Side-chain substitutions in a minibinder against a primase/polymerase domain protein

The target is a DNA primase/polymerase bifunctional N-terminal domain-containing protein from Mycobacteriales, possibly represented here by a single domain.

Target sequence: MNEHTAGRAAADEGGGSLLDHALGYARAELAVLPLAPRGKVPVTEHGKGDATTDPQVIERWWQRDPLRNIGIRPQPGVVVLDVDPRNGGSLEALGMLPETWTARTGGGGWHVWFRCAGAVRGRLADADGVDIKTHSGYVVAPPSVHSSGDRYRWLNRAPIAMLPEHLRERVRVPAAVRPAGRVSARSASSGAGLVRAVAEAQPGQRNSVLFWAASCAWREGGDAAVLDALTDAGVAVGLSLLEIERTLASAERRTL

Starting binder, 64 residues: MSEPEIDLAELRRRIENGDIPPEDFAELRRQLLAVAKRTRFGSPEDQEAHRLYWALMRAQQALQ

Modelled complex:
Amino acid sequence: MNEHTAGRAAADEGGGSLLDHALGYARAELAVLPLAPRGKVPVTEHGKGDATTDPQVIERWWQRDPLRNIGIRPQPGVVVLDVDPRNGGSLEALGMLPETWTARTGGGGWHVWFRCAGAVRGRLADADGVDIKTHSGYVVAPPSVHSSGDRYRWLNRAPIAMLPEHLRERVRVPAAVRPAGRVSARSASSGAGLVRAVAEAQPGQRNSVLFWAASCAWREGGDAAVLDALTDAGVAVGLSLLEIERTLASAERRTL
Amino acid sequence: MSEPEIDLAELRRRIENGDIPPEDFAELRRQLLAVAKRTRFGSPEDQEAHRLYWALMRAQQALQ
């Protein structure tokens, strides 16, 4: 939606306060949340679920503690490849990349932003040290300060590019397990009953049924295809993506 | 542990002039990441190494 505006917001990370930058992200329609100073831990009650573009809320957060770091919760359909050299990650592991919105992290790594719809893996396939952050999480944004004292900083002003084709299978959940379009409707018992339960949930029970189904999915190993299908079913019955992500995260915490 | 000393200004000119043999792109990219690693975070050299890294990516893609 506002990929060009996001690139422009990144251009000024070297000037201004953390509050100024958080407000800049919000004006670019990027939802922000406050994090502990020099850290990555959200300081609000619901973590990424409290992420907002409301400038009055944002002002209060940074007035309370102006040294809080900035988190951005990616919108649905946006992924961030979190490349961490301390865990073996390298930009070279991503292969050829188009110009895209990219940050240098305070830990010496990179956040590489792409548009990518559909279910994605938690980590890049066939690579070390590259996690995939989505709407179900958040990333630390410039000019936040890493625990080392180094600042996160944007490397360019590029709009968020489409995920290049050669990364598709390394980022997305394989099509052979695609729950979209009811492939699992052939009665694969591991997730199909859970998805059906959410799809048939009565008004007033949708969140509780989703919580139960997600808890079952996490106990069965957290199959991303099942969790994505639960998300789709939740949307189909009228739950917002924010509600769904909150419910799935609560279920994960309870079972892990 | 020896890290090659790369002339960033000369590499910039080579990229701008299209003077990079196709077989050299991967090694030059690795050398640029090594520059970024051994220089102070956010220094002019760190920043230029990253600009050139993406410039090499663009140049290589243009040949494909």

The site spans the target's helical L91 and E92, a loop carrying M96 and L97, strand residues T102, R104 and W110, and loops around G106 and D150 to L155. From the binder's second helix, R29 pairs with E92 and L33 rests against L91 and W110. Binder loop residue F41 lies among the G106 and D150 loops. Along the binder's third helix, D46 pairs with R104, H50 and Y53 hydrogen-bond to W110 and E92 respectively, W54 meets L97 and T102, and M57, Q60 and Q61 gather around M96.

All structures and binding changes here come from computation, not from the lab. Each mutant is built on and compared with the reference, the best design so far. Substitutions are always in the binder, and residues numbered 90 or above are the target's.

1. For A36T/W54F/M57Q, predicted binding is greatly weakened relative to the reference. Beforehand, A36 grazes target R104, W54 lies against L97 and T102, and M57 covers M96. The mutant cannot be placed reliably on the target, so no new contacts are available to explain the loss.

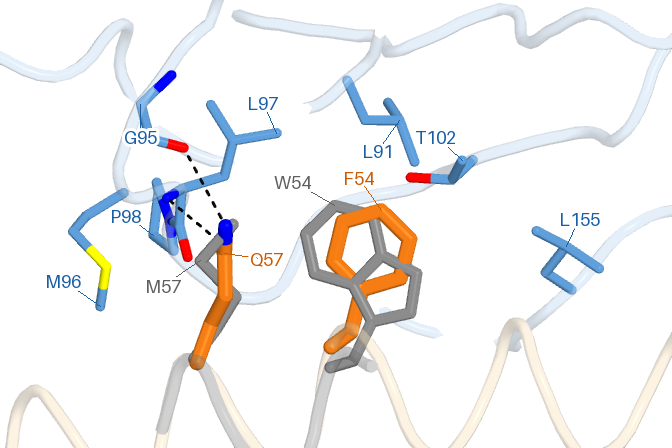
W54F and M57Q near target M96, L97 and T102, with old side chains gray, new ones orange and target residues blue. In every panel, a dashed line is a polar contact in that particular model; some don't hold up in repeat predictions, and the text doesn't count them.

2. Next comes A36T alone, and the result is predicted to be a far looser binder. Threonine adds a branched, polar side chain where the second helix approaches target R104. Crowding is conceivable in this design, but without a dependable pose the cause stays open.

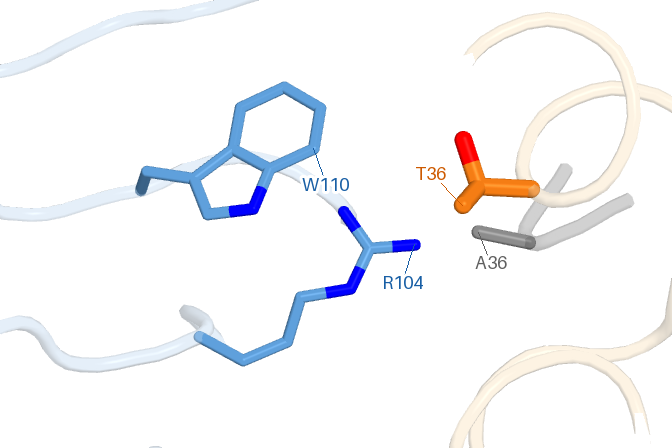
A36T beside target R104 and W110.

3. Versus the reference, F41W/D46S/Q60N is predicted to bind far worse. It enlarges the loop's ring, removes the acid paired with target R104 and shortens a side chain touching M96. No trustworthy complex emerges, and any of the three could be responsible.

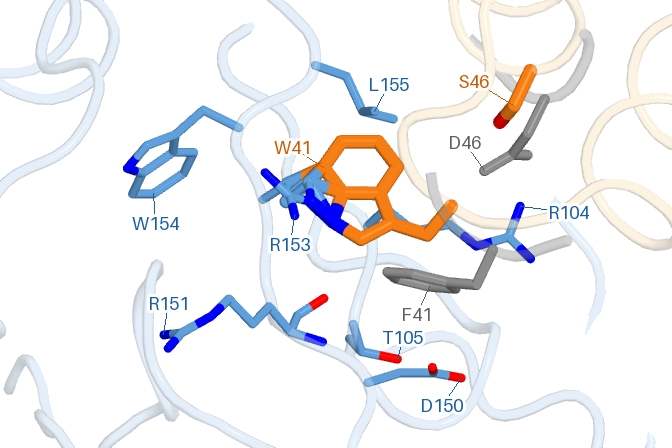
F41W and D46S near target R104, D150 and R153.

4. Modelled binding under A36Q/D46L/Q60L is severely impaired, and the binder's placement is uncertain. Leucine cannot keep the salt bridge from D46 to target R104, glutamine needs more room than A36, and the M96 contact at position 60 changes character. These effects cannot be separated.

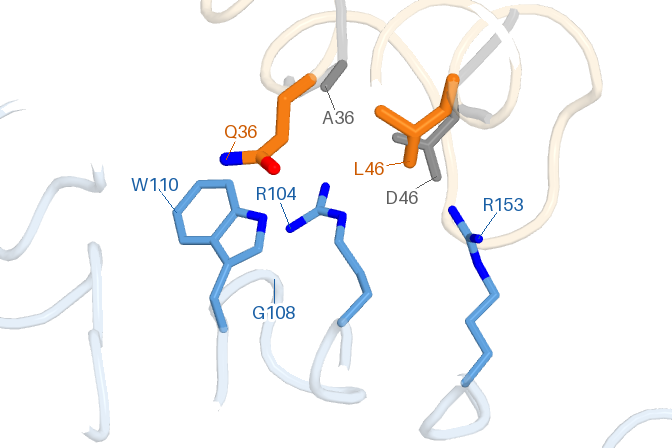
A36Q and D46L near target R104 and W110, with the mutant laid onto the earlier design's pose.

5. F41V makes the binder bind far better in the prediction. Phenylalanine touches target R104, T105, G106, G108, D150, R151 and R153, whereas valine touches only R104 and D150. Binder W54 also loses T102. The shrinking contacts do not explain the gain, though a compact side chain may let the loop settle more easily. F41V is carried forward in the new reference.

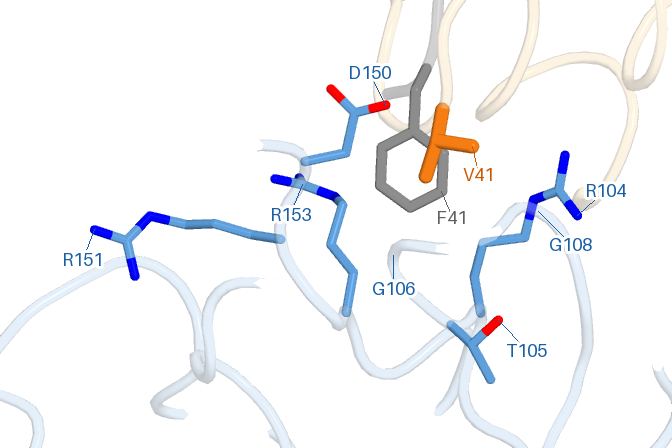
F41V among target R104, G106, D150 and R153.

6. After Q47R/H50N/W54F, the binder is expected to hold the target more loosely than the reference does. N50 keeps the hydrogen bond to target W110 and the contact with L155 but gives up histidine's packing against R104 and W110. The ring at 54 moves from L97 to L91. R47 brings a positive charge close to target R153, so repulsion is a plausible, unisolated cause.

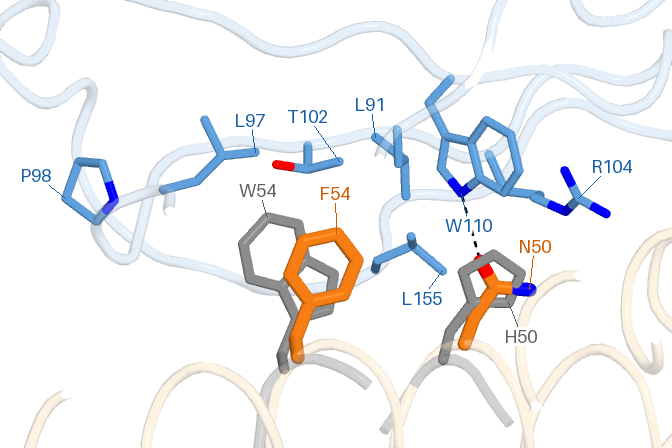
H50N and W54F near target L91, L97, W110 and L155.

7. For L33F, the computed verdict is much weaker binding. Leucine on the second helix nestles against target L91 and W110, while the phenylalanine mutant finds no reliable position. Both are hydrophobic, which suggests that size or shape matters here.

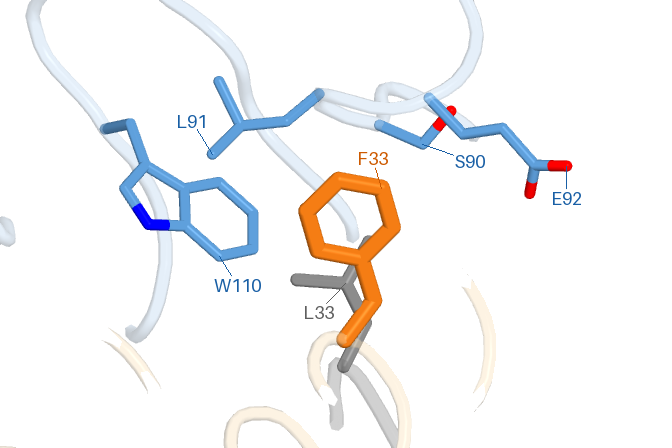
L33F beside target L91, E92 and W110.

8. With Q47M, the result is a far looser predicted binder. Glutamine only brushes target R153, while methionine lies against R153 and L155. Elsewhere the binder gains contacts with E92, T102 and L97, but R29 loses its packing against E92 and L33 loses W110. The added contacts may come at the cost of how the second helix sits.

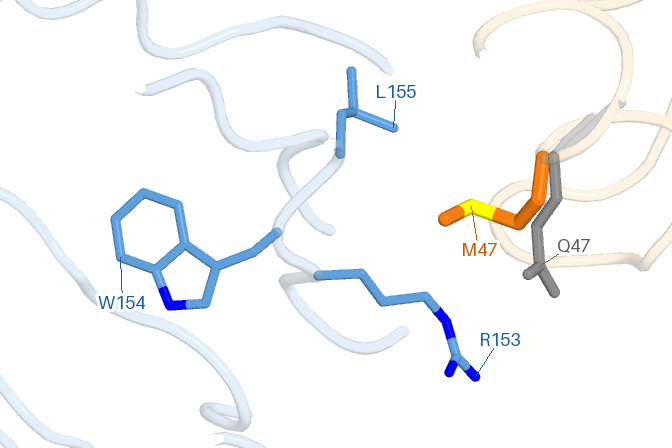
Q47M beside target R153, W154 and L155.

9. Versus the reference, Q61R is predicted to bind about equally well. Near the end of the third helix, arginine keeps target M96 and trades a hydrogen bond to the L97 backbone for contact with P98. The exchange appears roughly even, and Q61 stays.

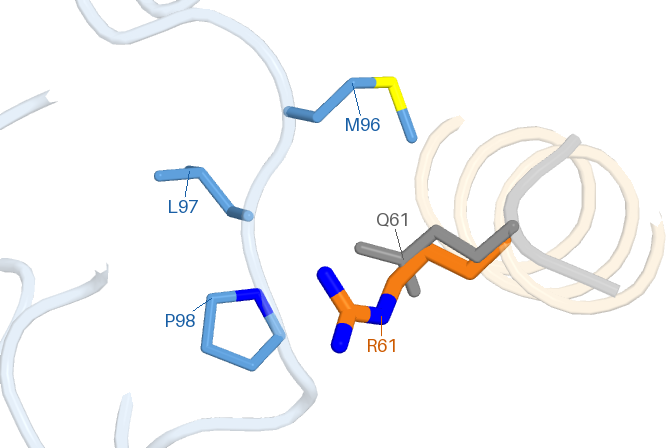
Q61R beside target M96, L97 and P98.

10. Predicted binding under A36E is sharply impaired. An acid near target R104 might seem a natural partner, yet no convincing pose results. Alanine's slight contact may mark a space too tight for a long, charged side chain.

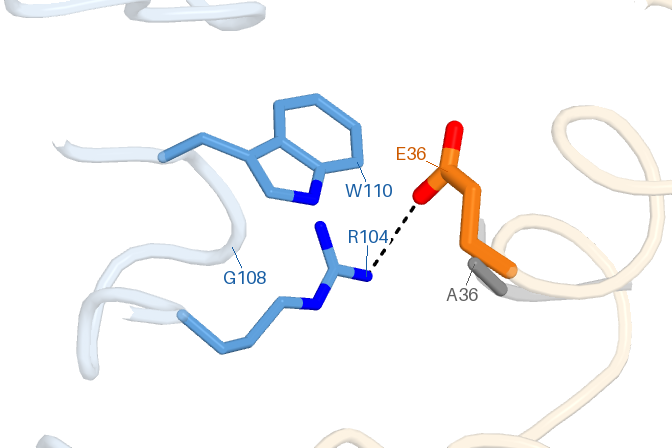
A36E near target R104, G108 and W110.

11. Q61F makes the binder bind worse, as modelled. The ring lies along target M96, L97 and P98 but cannot form glutamine's hydrogen bond to the L97 backbone. Since arginine loses that bond without evident cost, this position may simply prefer a flexible, polar side chain.

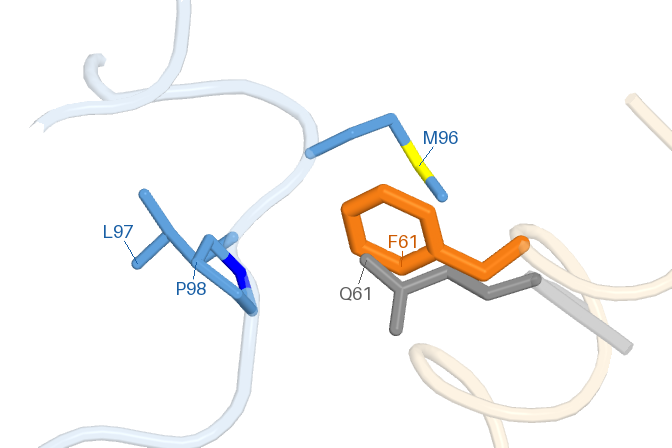
Q61F beside target M96, L97 and P98.

12. After A36T/Q47R/M57Q, the predicted hold on the target is far looser. T36 makes a backbone hydrogen bond with target R104, and Q57 bonds to the L97 backbone while keeping M96. However, R47 again sits near the like charge of R153, and packing against E92 passes from binder R29 to L33. Position 47 is a suspect, as each mutant altering it fares worse.

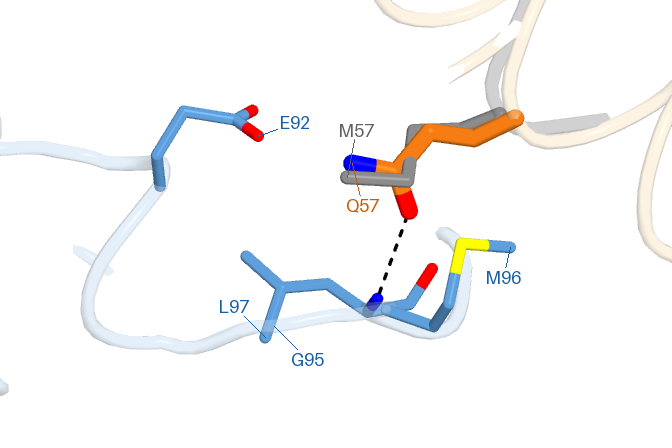
M57Q near target G95, M96 and L97.

13. For R58Y, computed binding is greatly weakened. Arginine on the third helix forms a salt bridge with target E99, whereas tyrosine finds no consistent partner and the binder docks differently. The arginine may help fix the binder's position along this loop.

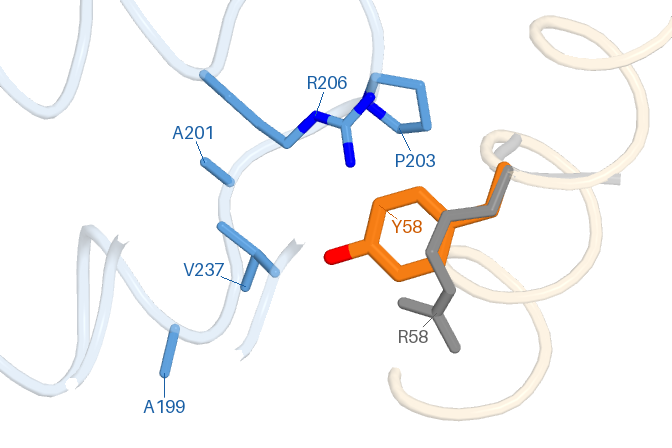
R58Y with target A199, P203, R206 and V237, the old binder laid onto the mutant's pose.

14. The substitution under test is A36L, and it yields a much looser predicted binder. The light touch on target R104 gives way to an uncertain pose. Leucine and glutamate both fare badly here, which points toward bulk more than charge.

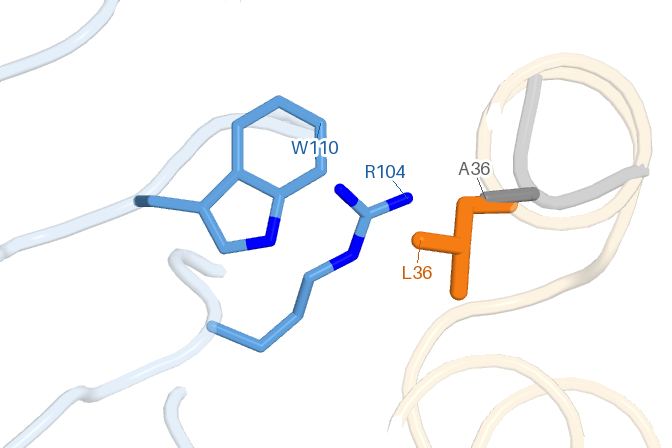
A36L beside target R104 and W110.

15. Versus the reference, A36T/W54F/M57Q is predicted to bind about as well, and it is not kept. T36 makes a backbone hydrogen bond with target R104, Q57 bonds to the G95 and L97 backbones, and F54 only skims L91, L97 and L155. The same trio is very costly in mutant 1, where F41 is present, so a substitution's effect can depend on the rest of the binder.

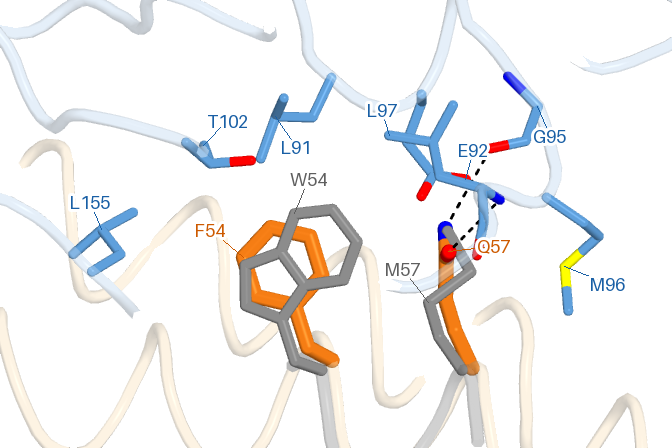
M57Q and W54F near target L91, G95, M96 and L97.

16. Predicted binding under H50N/W54F/M57Q is improved. N50 retains the hydrogen bond to target W110, F54 meets L91 in place of L97, and Q57 keeps M96 while its amide bonds to the G95 and L97 backbones, as methionine does not. Binder V41 shifts from R104 to G106, and R58 exchanges its E99 salt bridge for a bond to the L97 backbone. Compared with mutant 6, this one both retains Q47 and adds Q57, so no single change earns the credit. All three substitutions join the reference.

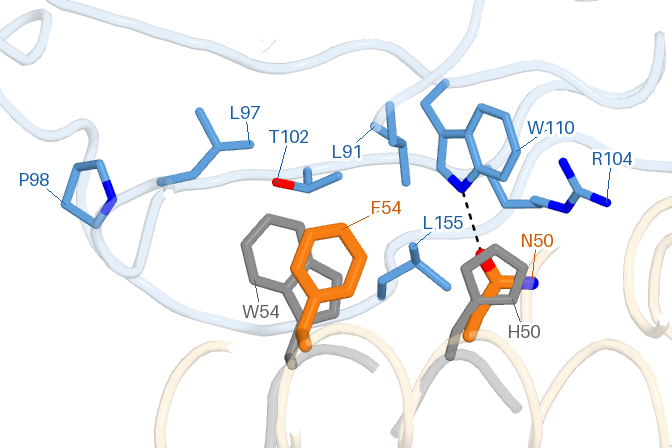
H50N and W54F among target L91, L97, R104 and W110.

17. V41H/F54I/R58F makes the binder bind far worse in the prediction, with no reliable placement. It returns a ring to the loop by target G106 and D150, removes the ring on L91 and replaces the arginine bonded to L97. Earlier results cast suspicion on positions 41 and 58, without settling the matter.

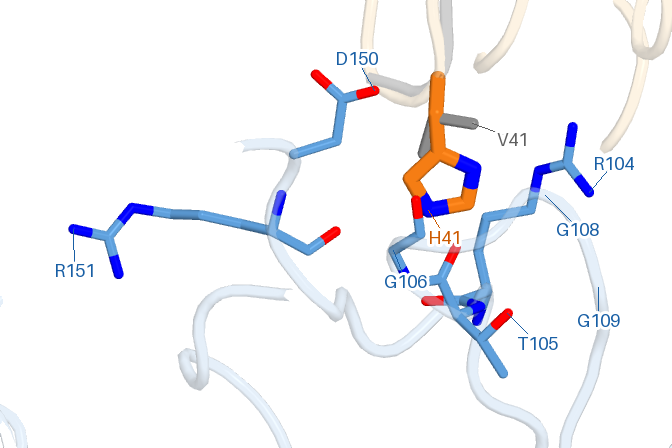
V41H near target R104, G106 and D150, with the mutant laid onto the earlier design's pose.

18. After R29M/Y53Q/F54H, the binder is expected to hold on far more loosely, and its pose is unresolved. In the reference, R29 and Y53 make polar bonds to target E92, while Y53 and F54 cover L91. Disturbing these neighboring interactions together probably undermines the grip on the target's helix.

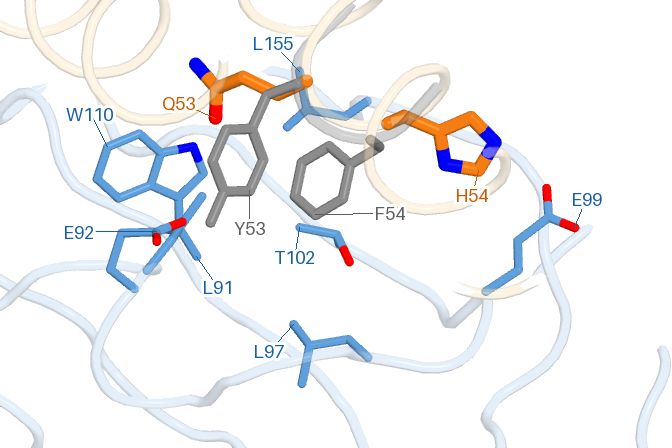
F54H and Y53Q near target L91 and E92, with the mutant laid onto the earlier design's pose.

The best design overall is mutant 16, which carries F41V/H50N/W54F/M57Q. It has a confidently modelled interface and is predicted to bind far better than the start.

Final sequence: MSEPEIDLAELRRRIENGDIPPEDFAELRRQLLAVAKRTRVGSPEDQEANRLYFALQRAQQALQ

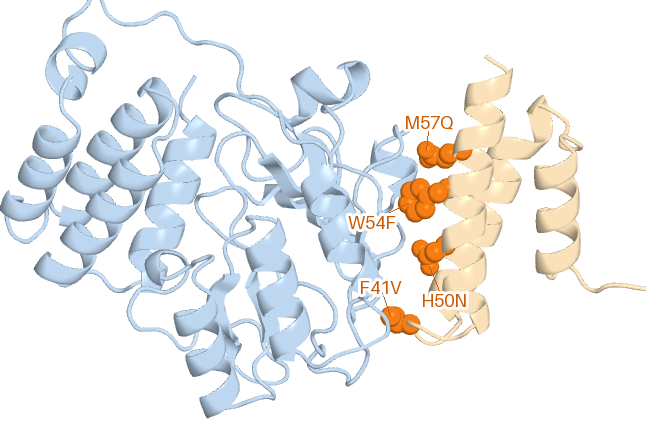
The final complex, with the target pale blue, the binder pale orange and side chains that differ from the start as orange spheres.

The predictions favor a binder that covers target L91 with L33, Y53 and an aromatic residue at 54, and surrounds that patch with complementary charges: R29 for target E92, D46 for R104 and R40 for D150. In the binder's loop they favor compact valine over phenylalanine at 41, the only gain traced to a single substitution. Along the third helix they favor hydrogen-bonding side chains, with N50 meeting target W110, Q57, R58 and Q61 reaching the backbone around G95 to L97, and the glutamines at 57, 60 and 61 lying against M96. N50, F54 and Q57 are supported only as a set.

The predictions disfavor long side chains at 36, where even threonine is tolerated only in some settings, as well as the aromatic replacements tried at 33, 58 and 61, and methionine or probably arginine at 47. On this surface, a well-fitting side chain appears to matter more than one that touches more of the target.